Antibody Fv designs against prefoldin subunit beta

Target, prefoldin subunit beta: MNTEQQIQTLMLQKQNVQMQLAEVENALNELKSTKDDVYEIVGTIMVKKSKDELMSKLKDKQEILNLRLSRIEKQLDKLNKELEK

Starting Fv, numbered sequentially along each chain: VH: EVQLQESGPSLVKPSQTLSLTCSVTGDSDSDLMWSWIRKFPGNKLEYMGYIDDDDDTFYHPSLKSRISITRDTSKNQYYLQLNSVTTEDTATYYCARFPKPYWGQGTSVTVSS VL: DIVLTQSPATLSVTPGDSVSLSCRASQSTSDELHWYQQKSHESPRLLIKYAGLRQSGIPSRFSGSGSGTDFTLSINSVETEDFGMYFCQQSLRNPLTFGGGTKLEIK

The two are predicted to dock like this:
């Protein structure tokens, strides 16, 4: 896979991570404002969960996704500098 | 349940290389930072660095000339090497993972002639 | 590096007192600030994550608040088992950093 194809693959991965981050942020915002019972879909069933449990899971996911995004951006910067040569 | 266990020598002479192993059981998560932390006499904690699931590493700038973190995925083990130790490297060493932290029990290492 | 400054360095209290421990960051950590307890000869124990989320199994007398650069760990009605070291830790930027700690000791 040449450098330009690697960049295209990483850009698609970046877009996917950014979409997942947006979904996590939206879910966190809804949890912060809701006073109703909250539920998580687990496979084919819906399970009642505490607000704090879901916030914890979403914040952990957000941290992981931010780390992944940072690594993709570092790889893109390296490959773009290689193209300038 | 995830369990981490440090192993290695408790005494190392100055100028030698400190080598520690972290053995992990029960882990099924990905996208983690497998980290080494040390606690100095006087209760100060220092984050030394990590290796992730893609073998990318991060090292604390003050250590980056002397530190190496590696792993063996077939053994689910993580390794710390710290070169050219001095008495200032005397500490309790922990392996830990982040996020969703689990910590090992820690291993005390003394650097002394 | 994000420097975490904890104050006070030592708190001397009687069981039953309520206390607050401070952690100030040199730059914003958003809410990626966590609190650990460490007793002698033990590994650190996570108490509060993401500024205010209590870890499973942690007594309700522990609570956290704050965002950005100023954070507080509160212990309502200290028990004898609570004496030890308390550290804040940020996870927003590498390197991950710890505060210098607050020692909670019996008066």
């Amino acid at each position: 896979m040449n450098t330009e194809q690697q960049i295209q693959t990483l850009m698609l991965q970046k877009q996917n991570v950014q979409m997942q981050l947006a979904e996590v942020e939206n879910a966190l915002n809804e949890l912060k404002s809701t006073k109703d019972d909250v539920y998580e879909i687990v496979g084919t069933i819906m399970v009642k969960k505490s607000k704090d449990e879901l916030m914890s899971k979403l914040k952990d996911k957000q941290e992981i996704l931010n780390l992944r995004l940072s690594r993709i951006e570092k790889q893109l910067d390296k490959l773009n500098k290689e193209l300038e040569k | 349940e995830v369990q981490l266990q440090e192993s290695g020598p408790s005494l190392v002479k100055p100028s030698q290389t400190l080598s520690l192993t972290c053995s992990v059981t029960g882990d099924s998560d990905s996208d983690l930072m497998w980290s080494w932390i040390r606690k100095f006499p006087g209760n100060k904690l220092e984050y030394m660095g990590y290796i992730d699931d893609d073998d990318d590493t991060f090292y604390h700038p003050s250590l980056k000339s002397r530190i190496s973190i590696t792993r063996d995925t077939s053994k689910n083990q993580y390794y710390l090497q710290l070169n050219s130790v001095t008495t200032e490297d005397t500490a309790t060493y922990y392996c830990a993972r982040f996020p969703k932290p689990y910590w090992g029990q820690g291993t005390s290492v003394t650097v002394s002639s | 590096d994000i420097v975490l400054t904890q104050s006070p360095a030592t708190l001397s209290v009687t069981p039953g007192d309520s206390v607050s421990l401070s952690c100030r960051a040199s730059q914003s950590t958003s809410d990626e600030l966590h609190w650990y307890q460490q007793k002698s000869h033990e590994s650190p124990r996570l108490l509060i994550k993401y500024a205010g989320l209590r870890q499973s199994g942690i007594p309700s007398r522990f609570s956290g608040s704050g965002s950005g650069t100023d954070f507080t760990l509160s212990i309502n009605s200290v028990e004898t088992e609570d004496f030890g070291m308390y550290f804040c830790q940020q996870s927003l930027r590498n390197p991950l950093t710890f505060g210098g700690g607050t020692k909670l000791e019996i008066k």

All structures and effects described here were predicted by a model, and none was tested experimentally.

Design 1 made two light-chain replacements, L to Q at position 53 and S to K at position 91. Its predicted interface was likely worse than that of the reference, the best design so far and here the starting Fv. In CDR-L2, Q53 only grazed target S56, against which the leucine had rested. In CDR-L3, K91 traded a hydrogen bond to target E63 for a salt bridge, but light-chain Y50 lost its packing on target D60.

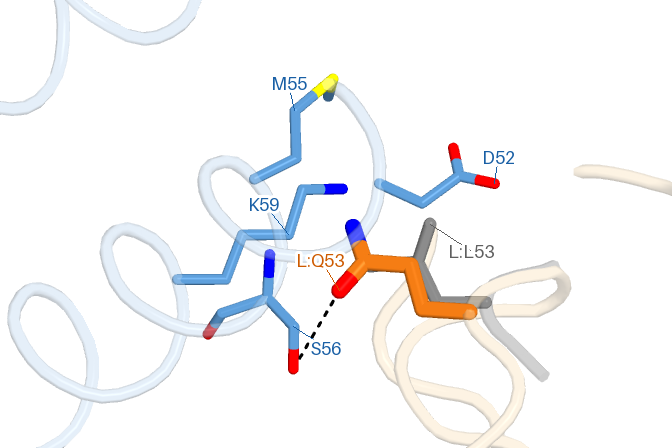
Light-chain L to Q at position 53 near target D52, M55, S56 and K59, with the old side chain gray, the new one orange and target residues blue. The close-ups each come from a single predicted structure, whose polar contacts are dashed; the text goes by what most predictions agree on, which may be fewer bonds.

With light-chain K to Q at framework position 49, design 2 fell sharply in predicted affinity. K49 had hydrogen-bonded to target S56, and the variant could not be placed reliably on the target. A positive charge may have been needed beside acidic target D60.

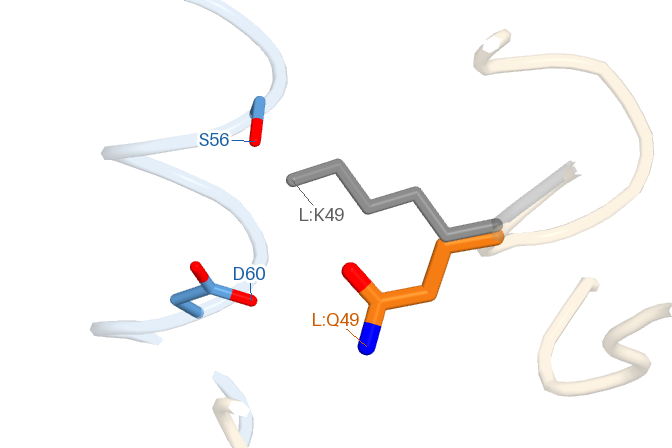
Light-chain K to Q at position 49 near target S56 and D60, with the variant superposed on the earlier pose.

Bearing heavy-chain D to A at position 56 and light-chain Y to L at position 50, design 3 was predicted to bind about as strongly as the reference. A56, in CDR-H2, gave up a salt bridge to target R71. L50, in CDR-L2, still lay against target K59 but lacked the tyrosine's hydrogen bonds to target D60 and E63. New packing of heavy-chain F58 on target R71 and K74 may have compensated. Neither replacement was kept.

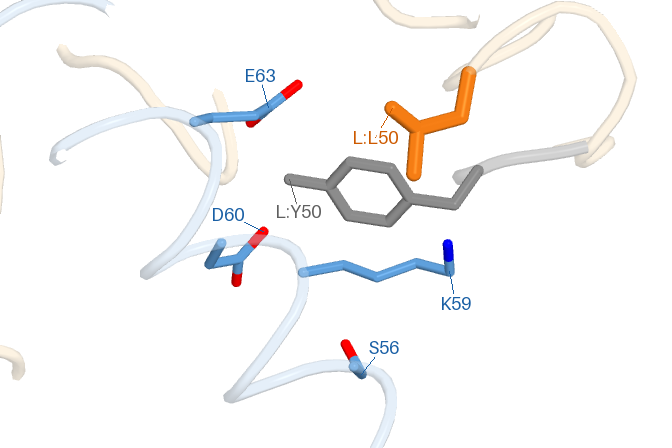
Light-chain Y to L at position 50 near target S56, K59, D60 and E63.

Predicted affinity after heavy-chain D to Y at position 56 improved, and design 4 became the reference. The tyrosine gave up the salt bridge to target R71 but still packed against it. An aromatic ring can lie along an arginine side chain, which apparently suited this site better than charge pairing.

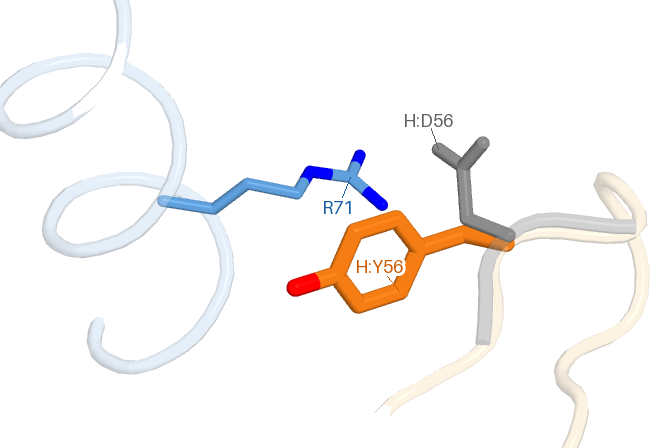
Heavy-chain D to Y at position 56 near target R71, with the old binder superposed on the new pose.

With heavy-chain K to S at position 100 and light-chain Y to Q at position 50, predicted binding weakened greatly in design 5. Position 100, in CDR-H3, only brushed target D60 either way. Q50 kept contact with target K59 but lost the hydrogen bonds to target K59, D60 and E63. That was the more visible loss, though removing a positive charge near target D60 could also have mattered.

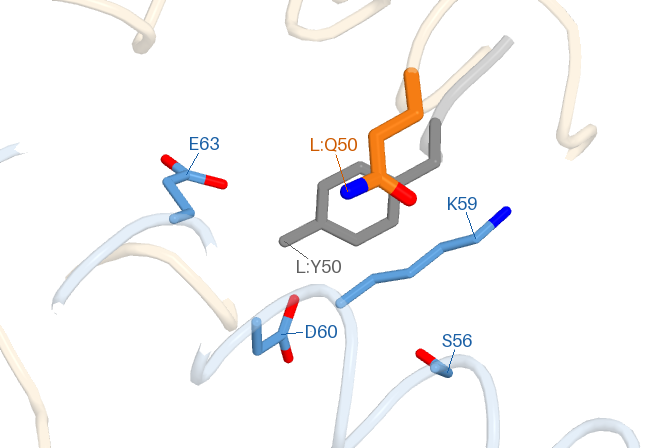
Light-chain Y to Q at position 50 near target S56, K59, D60 and E63.

Design 6 combined heavy-chain P to L at position 99 with light-chain Y to E at position 50, and its predicted interface was likely far worse than the reference's. P99, in CDR-H3, had rested on target D60 and I64. The Fv took a different pose, in which neither new residue held a lasting contact. Target D60 and E63 may have repelled the glutamate, and losing proline may have altered the loop.

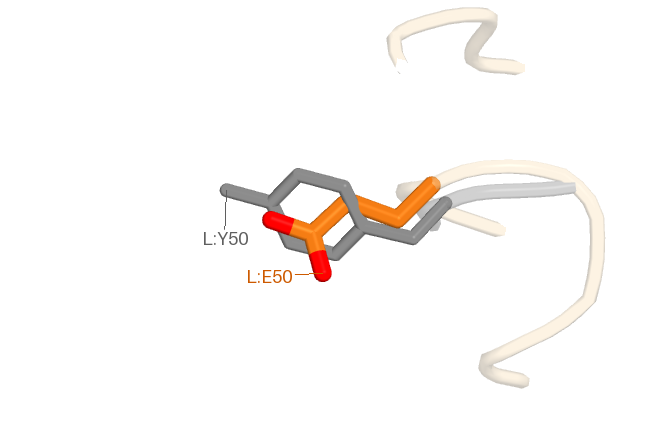
Light-chain Y to E at position 50, with the old binder superposed on the new pose and no target residue near enough to draw.

With light-chain D to E at position 31 and S to Y at position 91, predicted affinity dropped steeply in design 7. E31, in CDR-L1, preserved the salt bridge to target K59. Y91 touched target E63 without the serine's hydrogen bond, suggesting that a bulky ring fitted poorly there, although it was not tried alone.

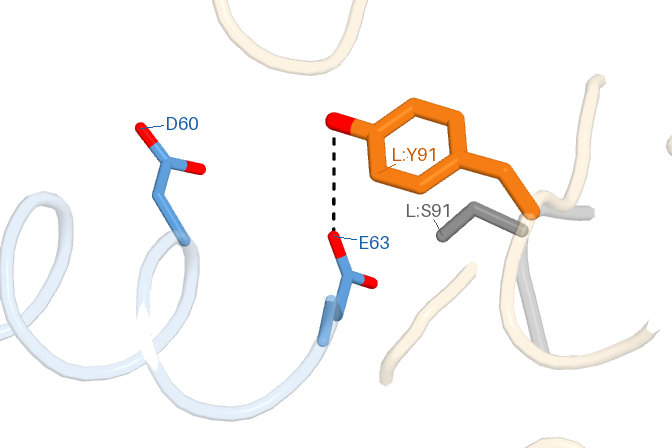
Light-chain S to Y at position 91 near target D60 and E63.

Design 8, bearing heavy-chain D to S at position 31 and light-chain L to M at position 92, was predicted to bind less strongly. In CDR-H1, a salt bridge to target R68 became a neutral hydrogen bond. In CDR-L3, M92 lost the leucine's marginal contact with target L67. Packing on target E63 and I64 also thinned elsewhere.

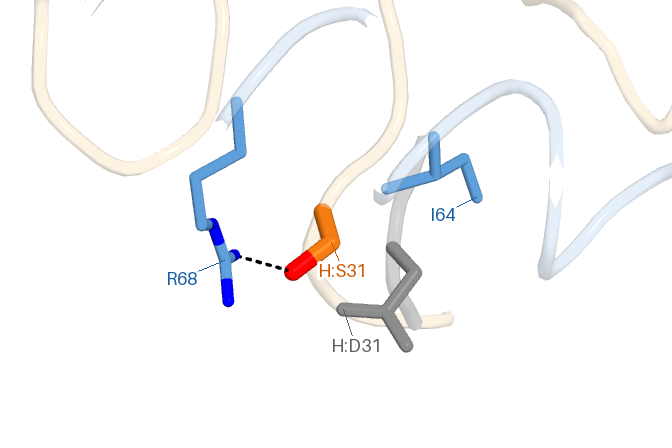
Heavy-chain D to S at position 31 near target I64 and R68.

In design 9, predicted affinity after light-chain K to R at position 49 and Y to M at position 50 was reduced. R49 formed salt bridges to both target D60 and E63, where the lysine had paired only with D60. M50 packed on target K59 and E63 without the tyrosine's hydrogen bonds. The extra charge pairing did not yield a better design.

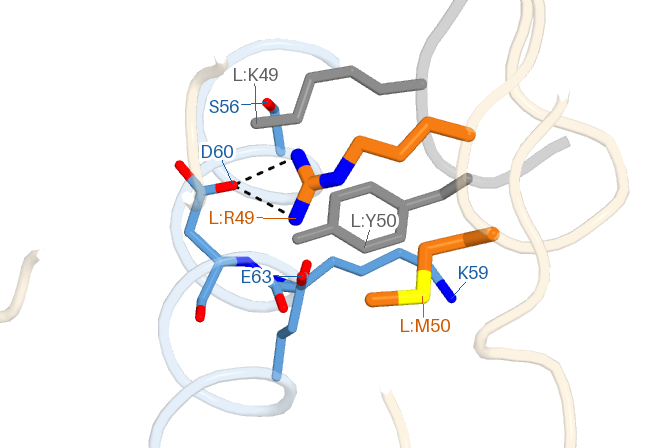
Light-chain Y to M at position 50 and K to R at position 49 near target S56, K59, D60 and E63.

With heavy-chain D to E at position 54, predicted binding held about steady in design 10. This CDR-H2 aspartate had no stable contact in the reference, and the longer glutamate only just reached target R68. The reference stayed unchanged.

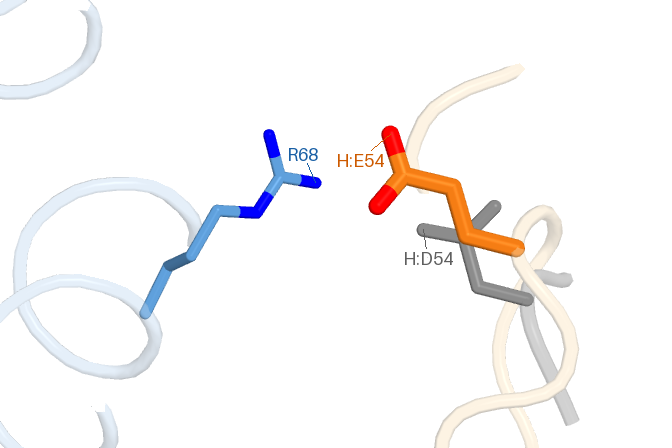
Heavy-chain D to E at position 54 near target R68.

Design 11 carried heavy-chain M to W at position 33, and its predicted interface was likely about equal to the reference's. The larger CDR-H1 side chain kept the packing on target I64 and L67 and extended it to E63. Heavy-chain P99 lost contact with target I64, among other shifts, so gains and losses may have cancelled. The methionine was retained.

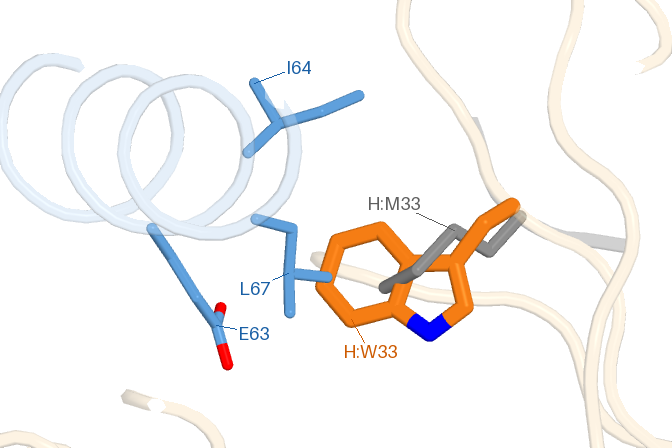
Heavy-chain M to W at position 33 near target E63, I64 and L67.

With light-chain Y to R at position 50 and S to V at position 91, predicted affinity fell in design 12. R50 formed salt bridges to target D60 and E63, but V91, lacking a hydroxyl, could not hydrogen-bond to E63. The salt bridges from heavy-chain D31 to target R68 and from light-chain D31 to target K59 also disappeared.

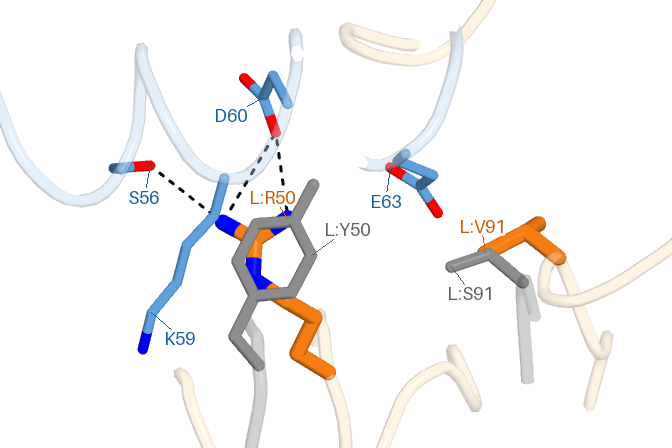
Light-chain Y to R at position 50 and S to V at position 91 near target S56, K59, D60 and E63.

Bearing heavy-chain D to E at position 54 and P to T at position 99, design 13 was predicted to bind more strongly and became the reference. E54 took over the salt bridge to target R68 from heavy-chain D31. T99 packed on target D60 and E63, where the proline had touched D60 and I64. Target E63 also gained a hydrogen bond from light-chain H34 and a salt bridge from light-chain K49. Because E54 alone had changed little, the gain probably came from T99 or from the pair together.

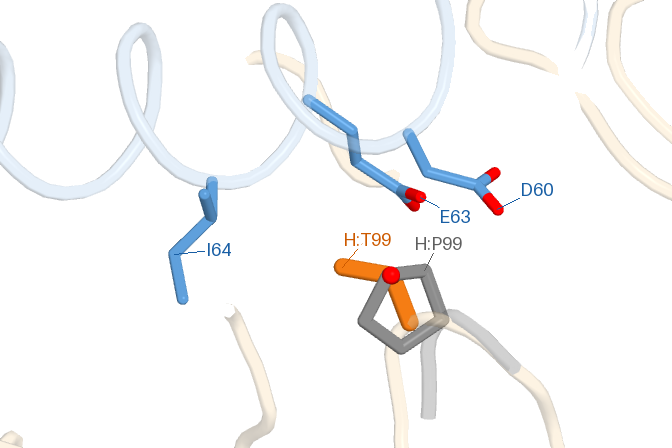
Heavy-chain P to T at position 99 near target D60, E63 and I64.

Predicted affinity after light-chain R to L at position 54 and N to L at position 94 improved, making design 14 the reference. Position 54, in CDR-L2, made no stable target contact before or after. L94, in CDR-L3, lost the asparagine's hydrogen bond to the backbone of target L67 but kept its own backbone bonds to target S70 and K74. It also packed against target L67, S70, R71 and K74, and heavy-chain D31 regained its salt bridge to target R68. The added nonpolar packing was a plausible cause, though neither replacement was tried alone.

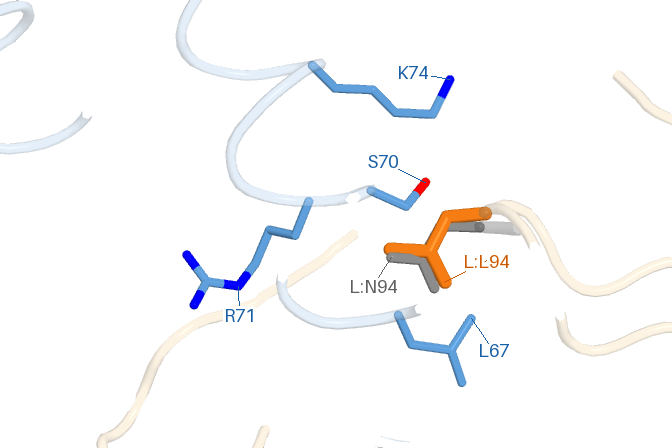
Light-chain N to L at position 94 near target L67, S70, R71 and K74.

With heavy-chain K to R at position 100 and light-chain L to Y at position 96, predicted binding weakened greatly in design 15. R100 packed on target D60, which the lysine had only brushed. Y96, in CDR-L3, exchanged nonpolar contact with target L67 for a hydrogen bond to target E63. The pose shifted, and heavy-chain Y50 and F58 lost their contacts with target R71 and K74, respectively.

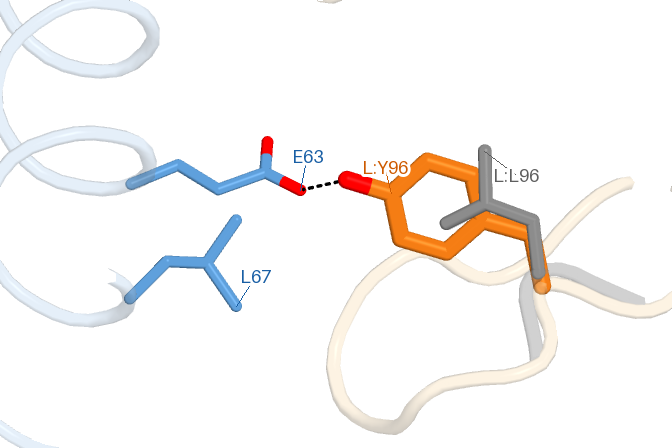
Light-chain L to Y at position 96 near target E63 and L67, with the old binder superposed on the new pose.

Design 16 paired heavy-chain D to E at position 52 with light-chain L to Y at position 96, and its predicted interface was likely far worse than the reference's. E52, in CDR-H2, formed salt bridges to target R68 and R71, where the aspartate had held no stable contact. Yet Y96 again left target L67 for E63, the pose moved, and the same heavy-chain contacts were lost. The repeat pointed to the tyrosine as the likely cause.

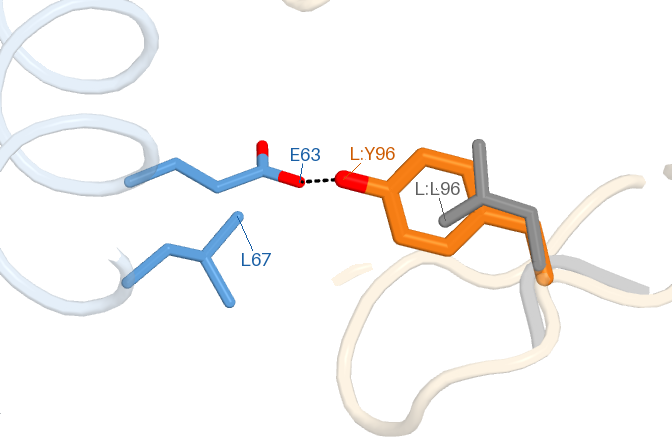
Light-chain L to Y at position 96 near target E63 and L67, with the old binder overlaid on the new pose.

Design 14 was the best overall, with a confidently modelled interface and far better predicted binding than the starting Fv. It carried heavy-chain E54, Y56 and T99 and light-chain L54 and L94.

Final sequence: VH: EVQLQESGPSLVKPSQTLSLTCSVTGDSDSDLMWSWIRKFPGNKLEYMGYIDDEDYTFYHPSLKSRISITRDTSKNQYYLQLNSVTTEDTATYYCARFTKPYWGQGTSVTVSS VL: DIVLTQSPATLSVTPGDSVSLSCRASQSTSDELHWYQQKSHESPRLLIKYAGLLQSGIPSRFSGSGSGTDFTLSINSVETEDFGMYFCQQSLRLPLTFGGGTKLEIK

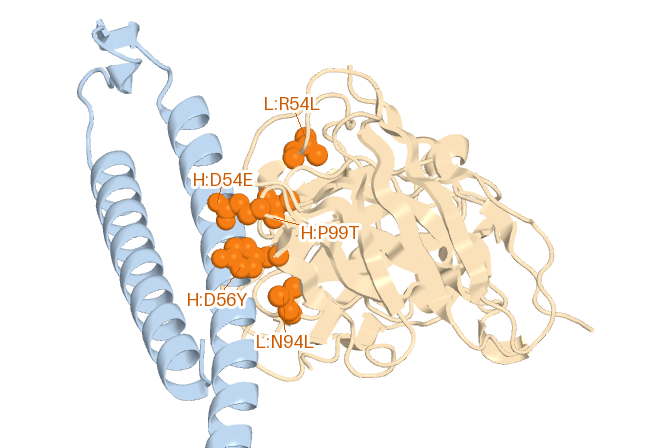
The final complex, with the target pale blue, the binder pale orange and side chains that differ from the start as orange spheres.

On this helical target, the predictions favored positive and hydrogen-bonding side chains around target D60 and E63: light-chain K49, Y50, S91 and H34, with heavy-chain T99 alongside. They favored nonpolar packing on target I64 and L67 and along R71 and K74, from heavy-chain M33, Y56 and F58 and light-chain L94 and L96. Aspartate at position 31 of each chain supplied salt bridges, the light chain's to target K59 and the heavy chain's to target K61 and R68.

The clearest changes to avoid were glutamine at light-chain position 49 and tyrosine at light-chain position 96. Designs that replaced light-chain S91 always fared worse, as did those that replaced light-chain Y50 with anything but leucine, although all carried a second replacement. Extra salt bridges were no guarantee of better predicted binding, especially when existing packing or hydrogen bonds were lost.